# Shaping a minibinder against a bacterial repressor

Our target is a transcriptional repressor, or possibly one domain of it, from an unclassified Candidatus Bipolaricaulota bacterium. The site is a helical surface with strands and loops alongside.

Here is the target: MRHCIIYKVTAGFEDRLRGAGYRLTPARRAVFAVLRQANAALSALEVWRLGRARHSGLGRATVYRTLPLLVRLGLVRALPAPGGVRYRCLEEAAHRLVCRGCGEELPLSGCPADTLAQELSERYGYLVEGHLLEFYGLCPDCQRRMGHEP

And here is our 76-residue starting binder: EEELSIYREMIYELIEFALFILKDPDGSDEIKELAKELYEMAIKILASGEFDEEDWEEIQEILEKIAEAEEEEEEE

Co-folded model of the target and the binder:
């Protein structure tokens, strides 16, 4: 999805929601705020329970509608997990190294792809509006187990 | 396969949600009728074993009507 990350990462939640033609309700604000503050991916039920603490009028149907909307807008990622679907806020410049040996994720600070996007735009004349970036490899522990000492 | 796993789990969650609404003695007739529609559509999708965009759009329309009823409570 070529427009989902760069364009959406540079615009805030409120701007993207309104730009897509949706009302910014207290319920939708609560859903996003819960995900933004979470340190882990959350199920829809967890989002609802935590969101009610911020906005007691938050309904479950609103959560079930809002989460796929936020995924489509590139603000949230849906992940399969034991016991159902989990959701995680996509922070600006939050990119990850993923260990294929143990599954550990290391978030990266900054956005190295911004420089690349500018270079591609200059070289090929495209307006680069988005990217999705994850790196795969082996963490130091898995490297030692598999004989790939650093 | 990852997308199919996500959709299947979402459908199970929607069934649980529909049953939760139907079991609420204080729920309005309107929201319970919508929950019944949601339940029936979700069961249809699971029974068919096929998941297409039209089925998903219908689910989203039902959820929109339920959410609108919830939002009317928020606005009042």

Every structure and every change in binding comes from computation, with nothing measured at the bench. Swaps always name binder residues, and the residues they touch are the target's.

## The two contact helices

We begin with I6L, A67L and E74N. On the binder's first helix, I6 rests on P80. On its third, A67 meets A61 and T62, and E74 meets G57. This variant is predicted to engage the target far less strongly than the start. It has no reliable placement, so contacts cannot tell us why.

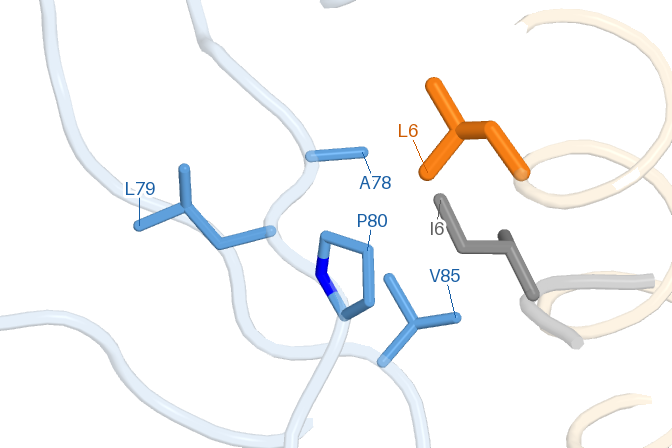
I6L near target A78, L79, P80 and V85, with the old side chain gray, the new one orange and target residues blue. The close-ups each come from a single predicted structure, whose polar contacts are dashed; the text goes by what most predictions agree on, which may be fewer bonds.

Now consider A67L and E74R, at those same third-helix positions, with E13P, where the glutamate grazes A44, Y64, G84 and V85. Predicted affinity drops sharply, again without a dependable pose. Proline may disrupt the first helix, though both rounds also share A67L.

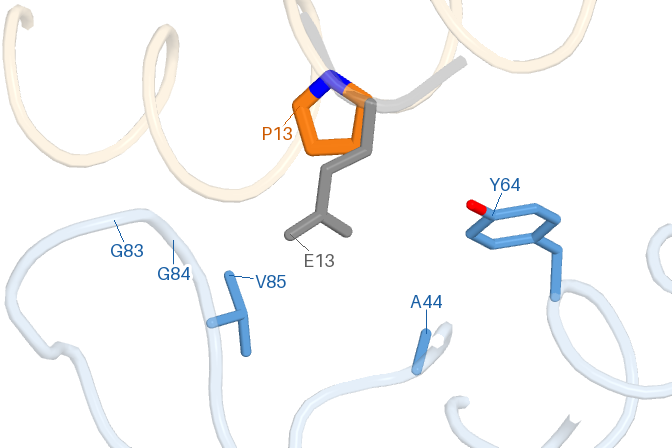
E13P laid onto the earlier design's pose, near target A44, Y64 and V85.

Next come E13D, F20E and W56F. E13 touches the target only lightly, F20 brushes R60, and W56 has no steady partner. With these in place, the binder is predicted to far outperform the start, and it becomes the running best. D13 packs against V85, E20 forms a salt bridge with R60, and F56 lies on P68 and R72. The binder's Q60 also gains a hydrogen bond to the backbone of target R65. Charge pairing and a better-fitting ring plausibly help, but the swaps share the credit.

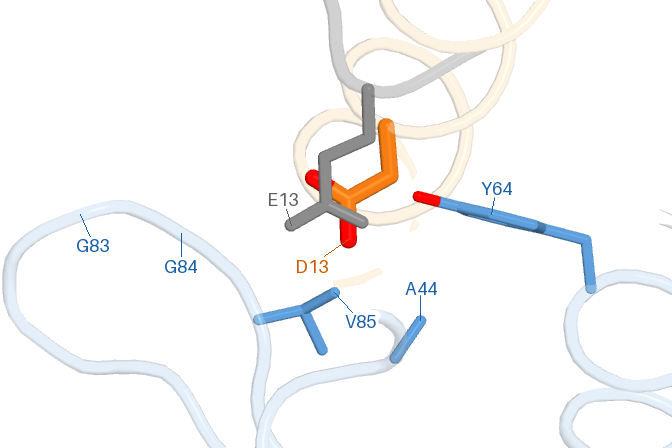
E13D beside target A44, Y64, G84 and V85.

Our next round combines M10F, I66F and E72W. M10 sits against P68, A78 and V85, I66 against A61, and E72 has no lasting contact. The variant is predicted to bind less strongly than the running best. F10 keeps only P68, F66 stays on A61, and W72 finds no partner. A rigid ring may fit poorly where methionine could bend.

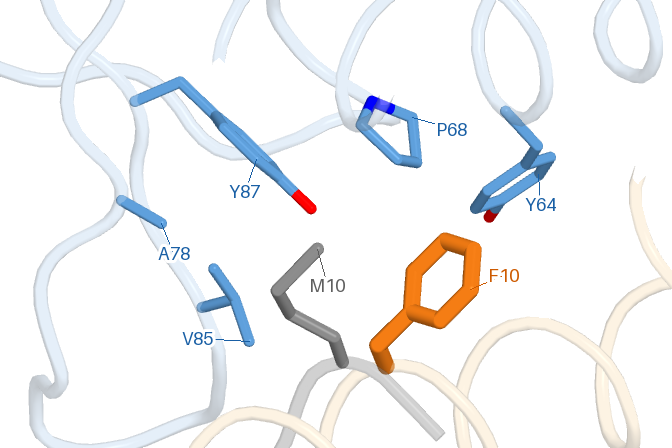
M10F among target P68, A78 and V85.

Consider F17Y, E64G and E74A. F17 lies across R60, A61 and Y64, the binder's E64 pairs with R65, and E74 now lacks a steady contact. Predicted affinity rises, and we carry all three forward. Y17 keeps the ring's packing and adds a hydrogen bond to the A61 backbone. That may outweigh the salt bridge that glycine gives up, though no swap is isolated here.

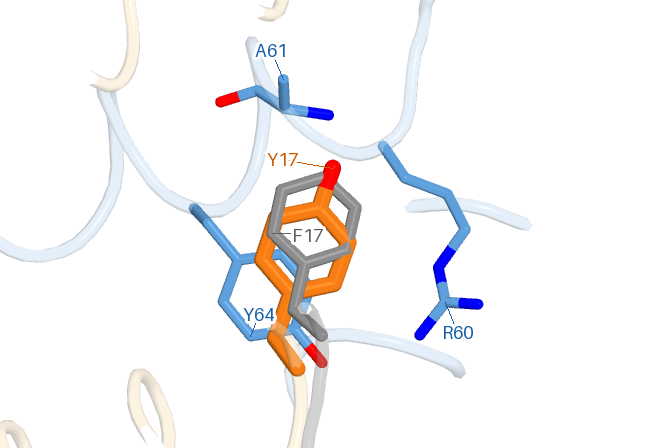
F17Y against target R60, A61 and Y64.

## Around the target's arginines

Take M10E, E20D and E57F. M10 now contacts P68, V71 and A78, E20 pairs with R60, and E57 skims Y22. In the prediction, this binder falls far short of the running best. No trustworthy pose emerges, but putting a charge into the nonpolar patch around position 10 is a likely cost.

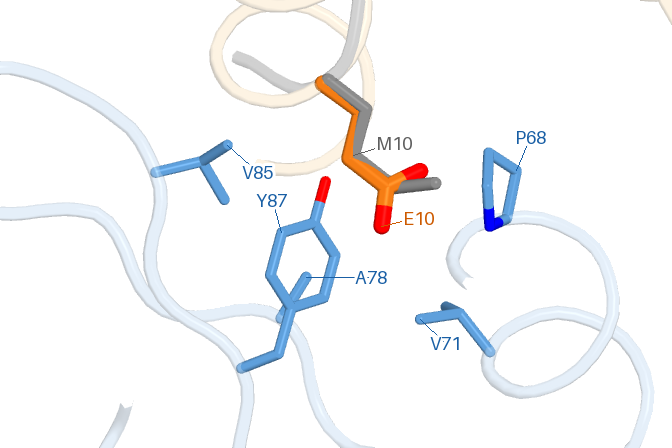
M10E laid onto the earlier design's pose, near target P68, V71 and A78.

We move to F56I, Q60W and A67D. F56 covers P68, L69 and R72, Q60 hydrogen-bonds to the R65 backbone, and A67 grazes A61 and T62. Modelled binding is much weaker than the running best's. W60 reaches P68 and L69, and D67 gains a hydrogen bond to T62 and a salt bridge with R65, but I56 loses its hold. The new contacts apparently cannot replace the ring and the glutamine's hydrogen bonding.

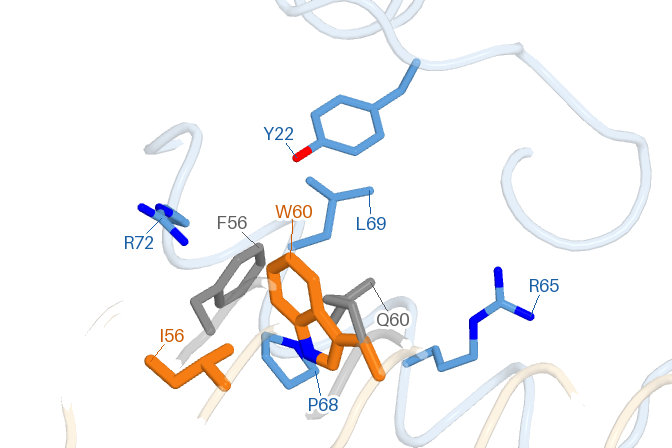
Q60W and F56I near target R65, P68, L69 and R72.

Consider I6M, D52Q and F56D. I6 rests on A78, the loop residue D52 brushes R72, and F56 spans P68, L69 and R72. Predicted affinity falls steeply. M6 spreads over A78, L79 and P80, Q52 has no steady partner, and the binder's Q60 loses a backbone hydrogen bond. D56 does pair with R72, but a salt bridge seems a poor trade for nonpolar packing here.

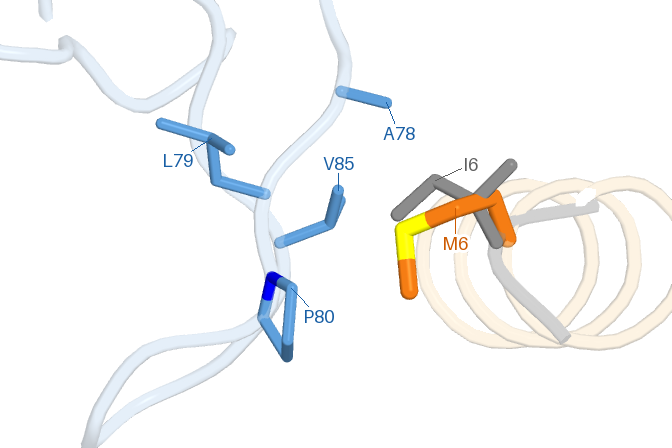
I6M beside target A78, L79 and P80.

Here is a single swap, Y17E, at the tyrosine that lies on R60, A61 and Y64 and bonds to the A61 backbone. This binder is predicted to underperform the running best by a wide margin, with no reliable pose. Even beside an arginine, an acid seems unable to replace the ring's broad surface.

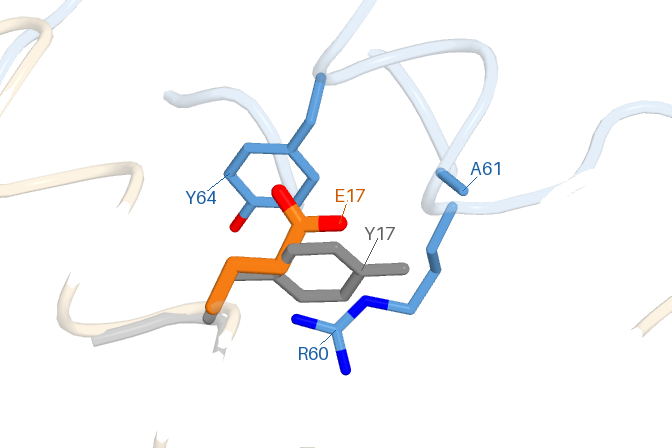
Y17E laid onto the earlier design's pose, near target R60, A61 and Y64.

Now we try E20R, E57D and Q60R. E20 pairs with target R60, E57 skims Y22, and Q60 bonds to the R65 backbone. The variant is expected to engage far less strongly than the running best. R20 puts like charges together, D57 drifts out of contact, and the arginine at binder position 60 packs on R65 without the hydrogen bonding. Repulsion from this positive surface is the likely explanation.

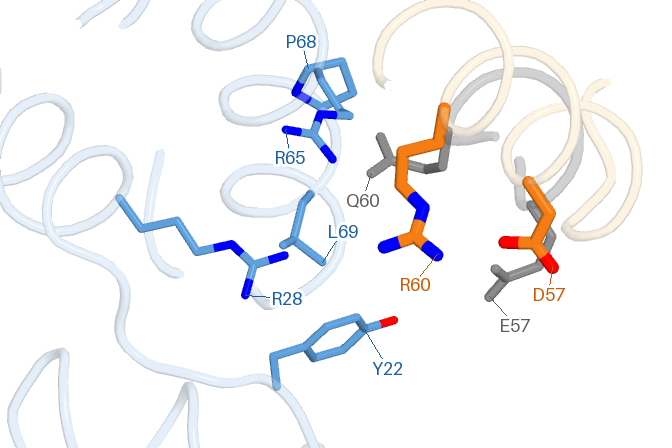
Q60R and E57D near target Y22, R65 and P68.

Consider E20L, F56M and E70R. E20 holds the R60 salt bridge, F56 lies over P68, L69 and R72, and E70 lightly touches G59, R60 and A61. Computed affinity is greatly lowered, and the pose is uncertain. Removing two acids and adding an arginine near target R60 could be costly, as could losing the ring.

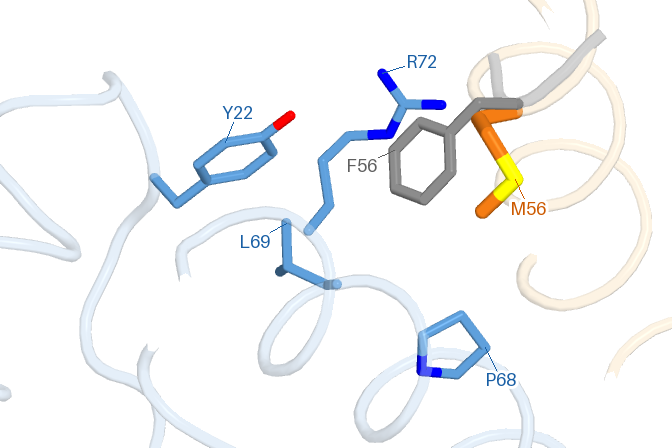
F56M laid onto the earlier design's pose, near target P68, L69 and R72.

## The surface around target P68 and its neighbours

This round brings D52W, F56W and Q60N. D52 brushes R72, F56 covers its patch from P68 to R72, and Q60 bonds to R65. The binder is predicted to underperform the running best. W52 finds no steady partner, W56 keeps only P68, and N60 retains part of the hydrogen bonding. The larger ring seems to seat less well than phenylalanine.

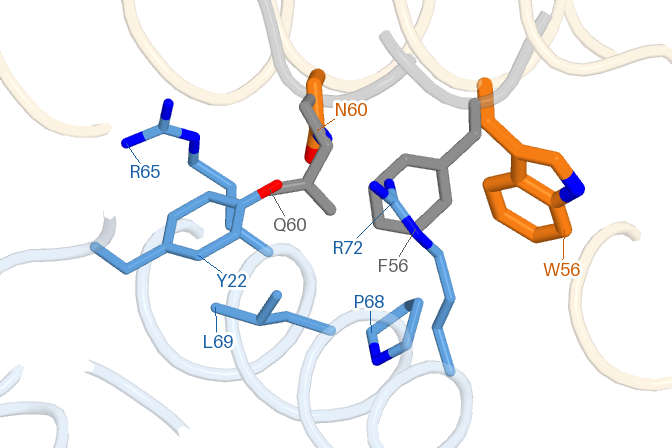
F56W and Q60N near target R65, P68, L69 and R72.

Next are I6V, Y17L and A67W. I6 touches A78, Y17 lies across R60, A61 and Y64, and A67 grazes A61 and T62. Predicted binding is far weaker than the running best's, and the placement is unreliable. Losing the tyrosine would fit what Y17E showed, though tryptophan may also crowd position 67.

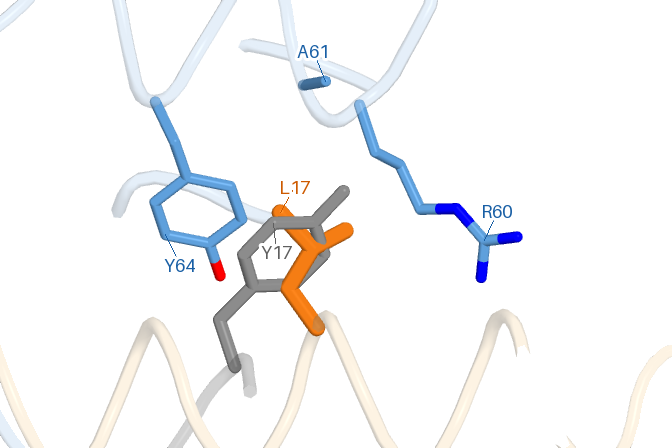
Y17L near target R60, A61 and Y64.

Consider I6F, F51W and G64W. I6 sits on A78, F51 in the loop has no steady partner, and G64 just reaches R65. Predicted affinity is lowered. F6 contacts L132 instead, W51 brushes P68 and R72, and W64 packs against R65. The binder's D13 gains a hydrogen bond to Y87, while M10 loses A78. These mixed changes offer no clear explanation.

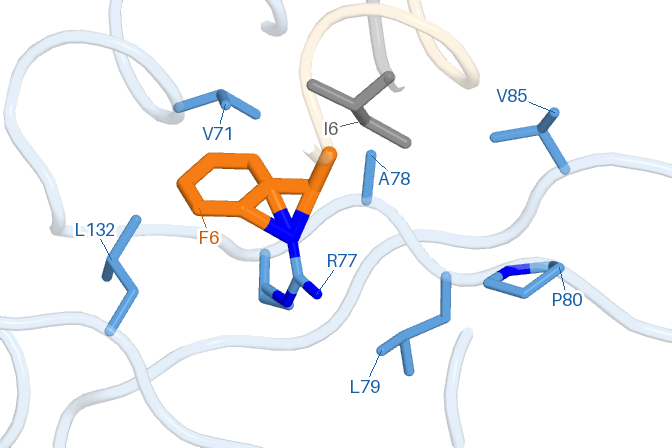
I6F near target A78, P80 and L132.

We turn to E9A, F56Y and E70Q. E9 packs against V85, F56 against P68, L69 and R72, and E70 skims G59, R60 and A61. With these swaps, the binder is predicted to trail the running best. A9 scarcely reaches V85, Y56 keeps P68 and R72 but misses L69, and Q70 remains peripheral. Small packing losses may add up.

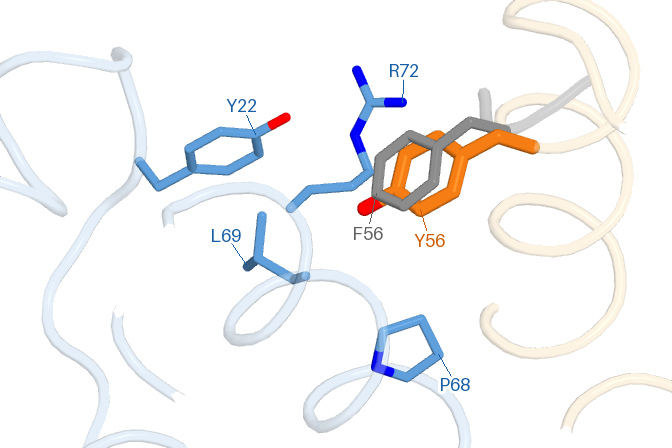
F56Y beside target P68, L69 and R72.

Then come Y17F, F56Q and E70D. Y17 packs around A61 and bonds to its backbone, F56 covers P68, L69 and R72, and E70 lightly touches the R60 region. This variant is predicted to engage much less strongly than the running best. The pose shifts: F17 keeps its packing without the hydrogen bond, Q56 only grazes R72, and D70 loses touch. Loosening both aromatic anchors together probably explains the drop.

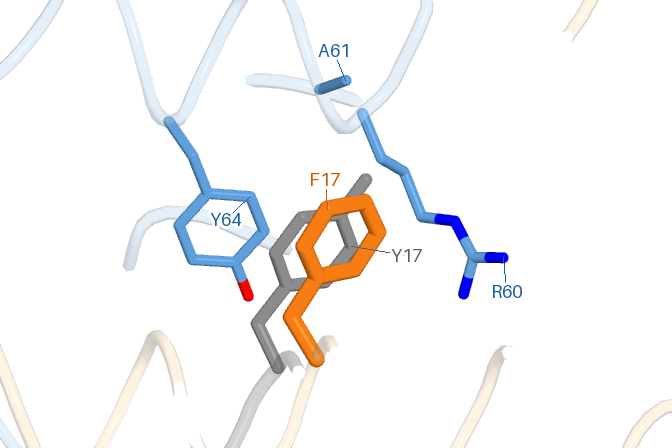
Y17F against target R60, A61 and Y64.

Consider F56L alone, replacing the ring on P68, L69 and R72. Relative to the running best, predicted affinity is lowered. L56 makes no steady contact, and on the first helix M10 slides from V71 and A78 to V85. Being hydrophobic is apparently not enough, and the ring's reach and flat face seem to matter.

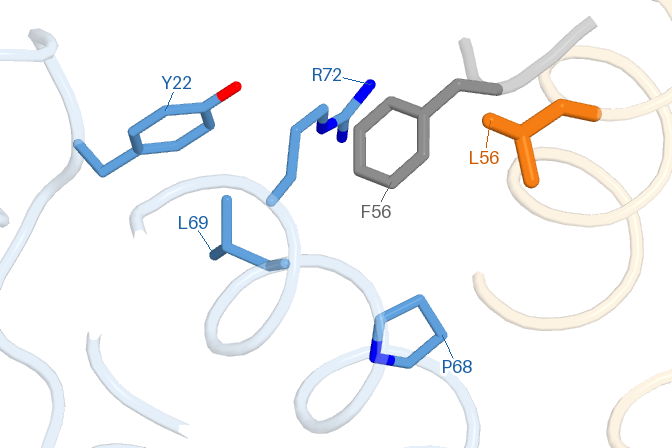
F56L near target P68, L69 and R72.

Now take M10V, where methionine contacts P68, V71 and A78. With valine in place, the binder is predicted to outperform the running best, and we keep it. V10 retains P68 and V71, while the binder's Y7 gains V71 and R72 and its E9 gains A78. A compact side chain probably lets its neighbours settle against the target.

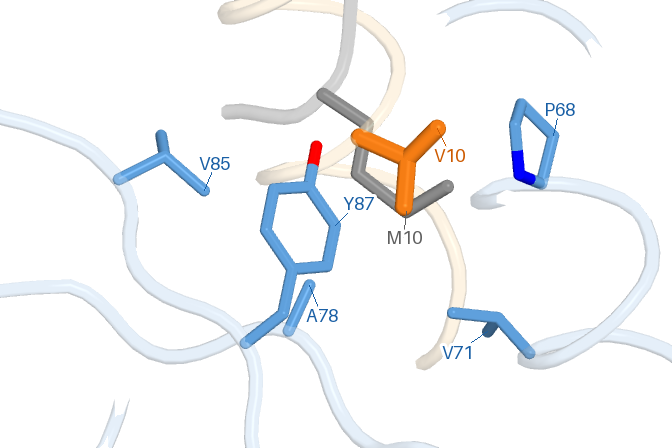
M10V among target P68, V71, A78 and V85.

## The whole interface

That gives us the best design overall, carrying M10V, E13D, F17Y, F20E, W56F, E64G and E74A. It has a confidently modelled interface and is predicted to bind far better than the start.

Its sequence is: EEELSIYREVIYDLIEYALEILKDPDGSDEIKELAKELYEMAIKILASGEFDEEDFEEIQEILGKIAEAEEEEAEE

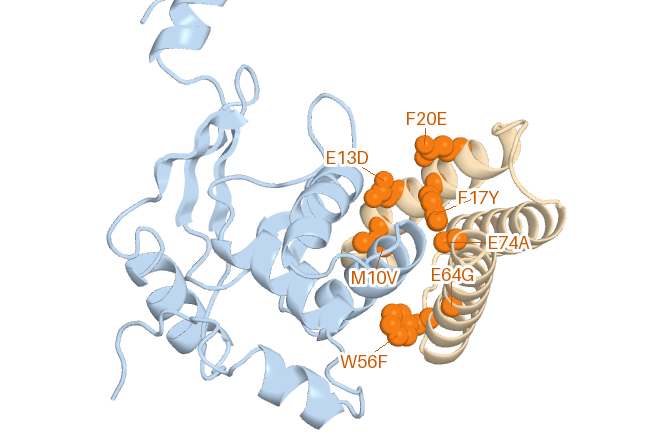
The final complex, with the target pale blue, the binder pale orange and side chains that differ from the start as orange spheres.

So what does this target want? The predictions favor two aromatic anchors: tyrosine at binder position 17, lying on R60, A61 and Y64 and bonding to the A61 backbone, and phenylalanine at 56, covering P68, L69 and R72. They also favor a compact hydrophobic residue at 10, against P68 and V71. Single swaps support these three positions.

With evidence only from combined swaps, they favor glutamate at 20 facing R60, glutamine at 60 bonding to the R65 backbone, and aspartate at 13 beside V85 and Y87. The binder's Y7, E9, L14, L63, I66 and E70 complete the surface.

The predictions argue against giving up either ring, and more tentatively against bulk or charge at 10, larger residues at 67, and positive charges facing the target's arginines.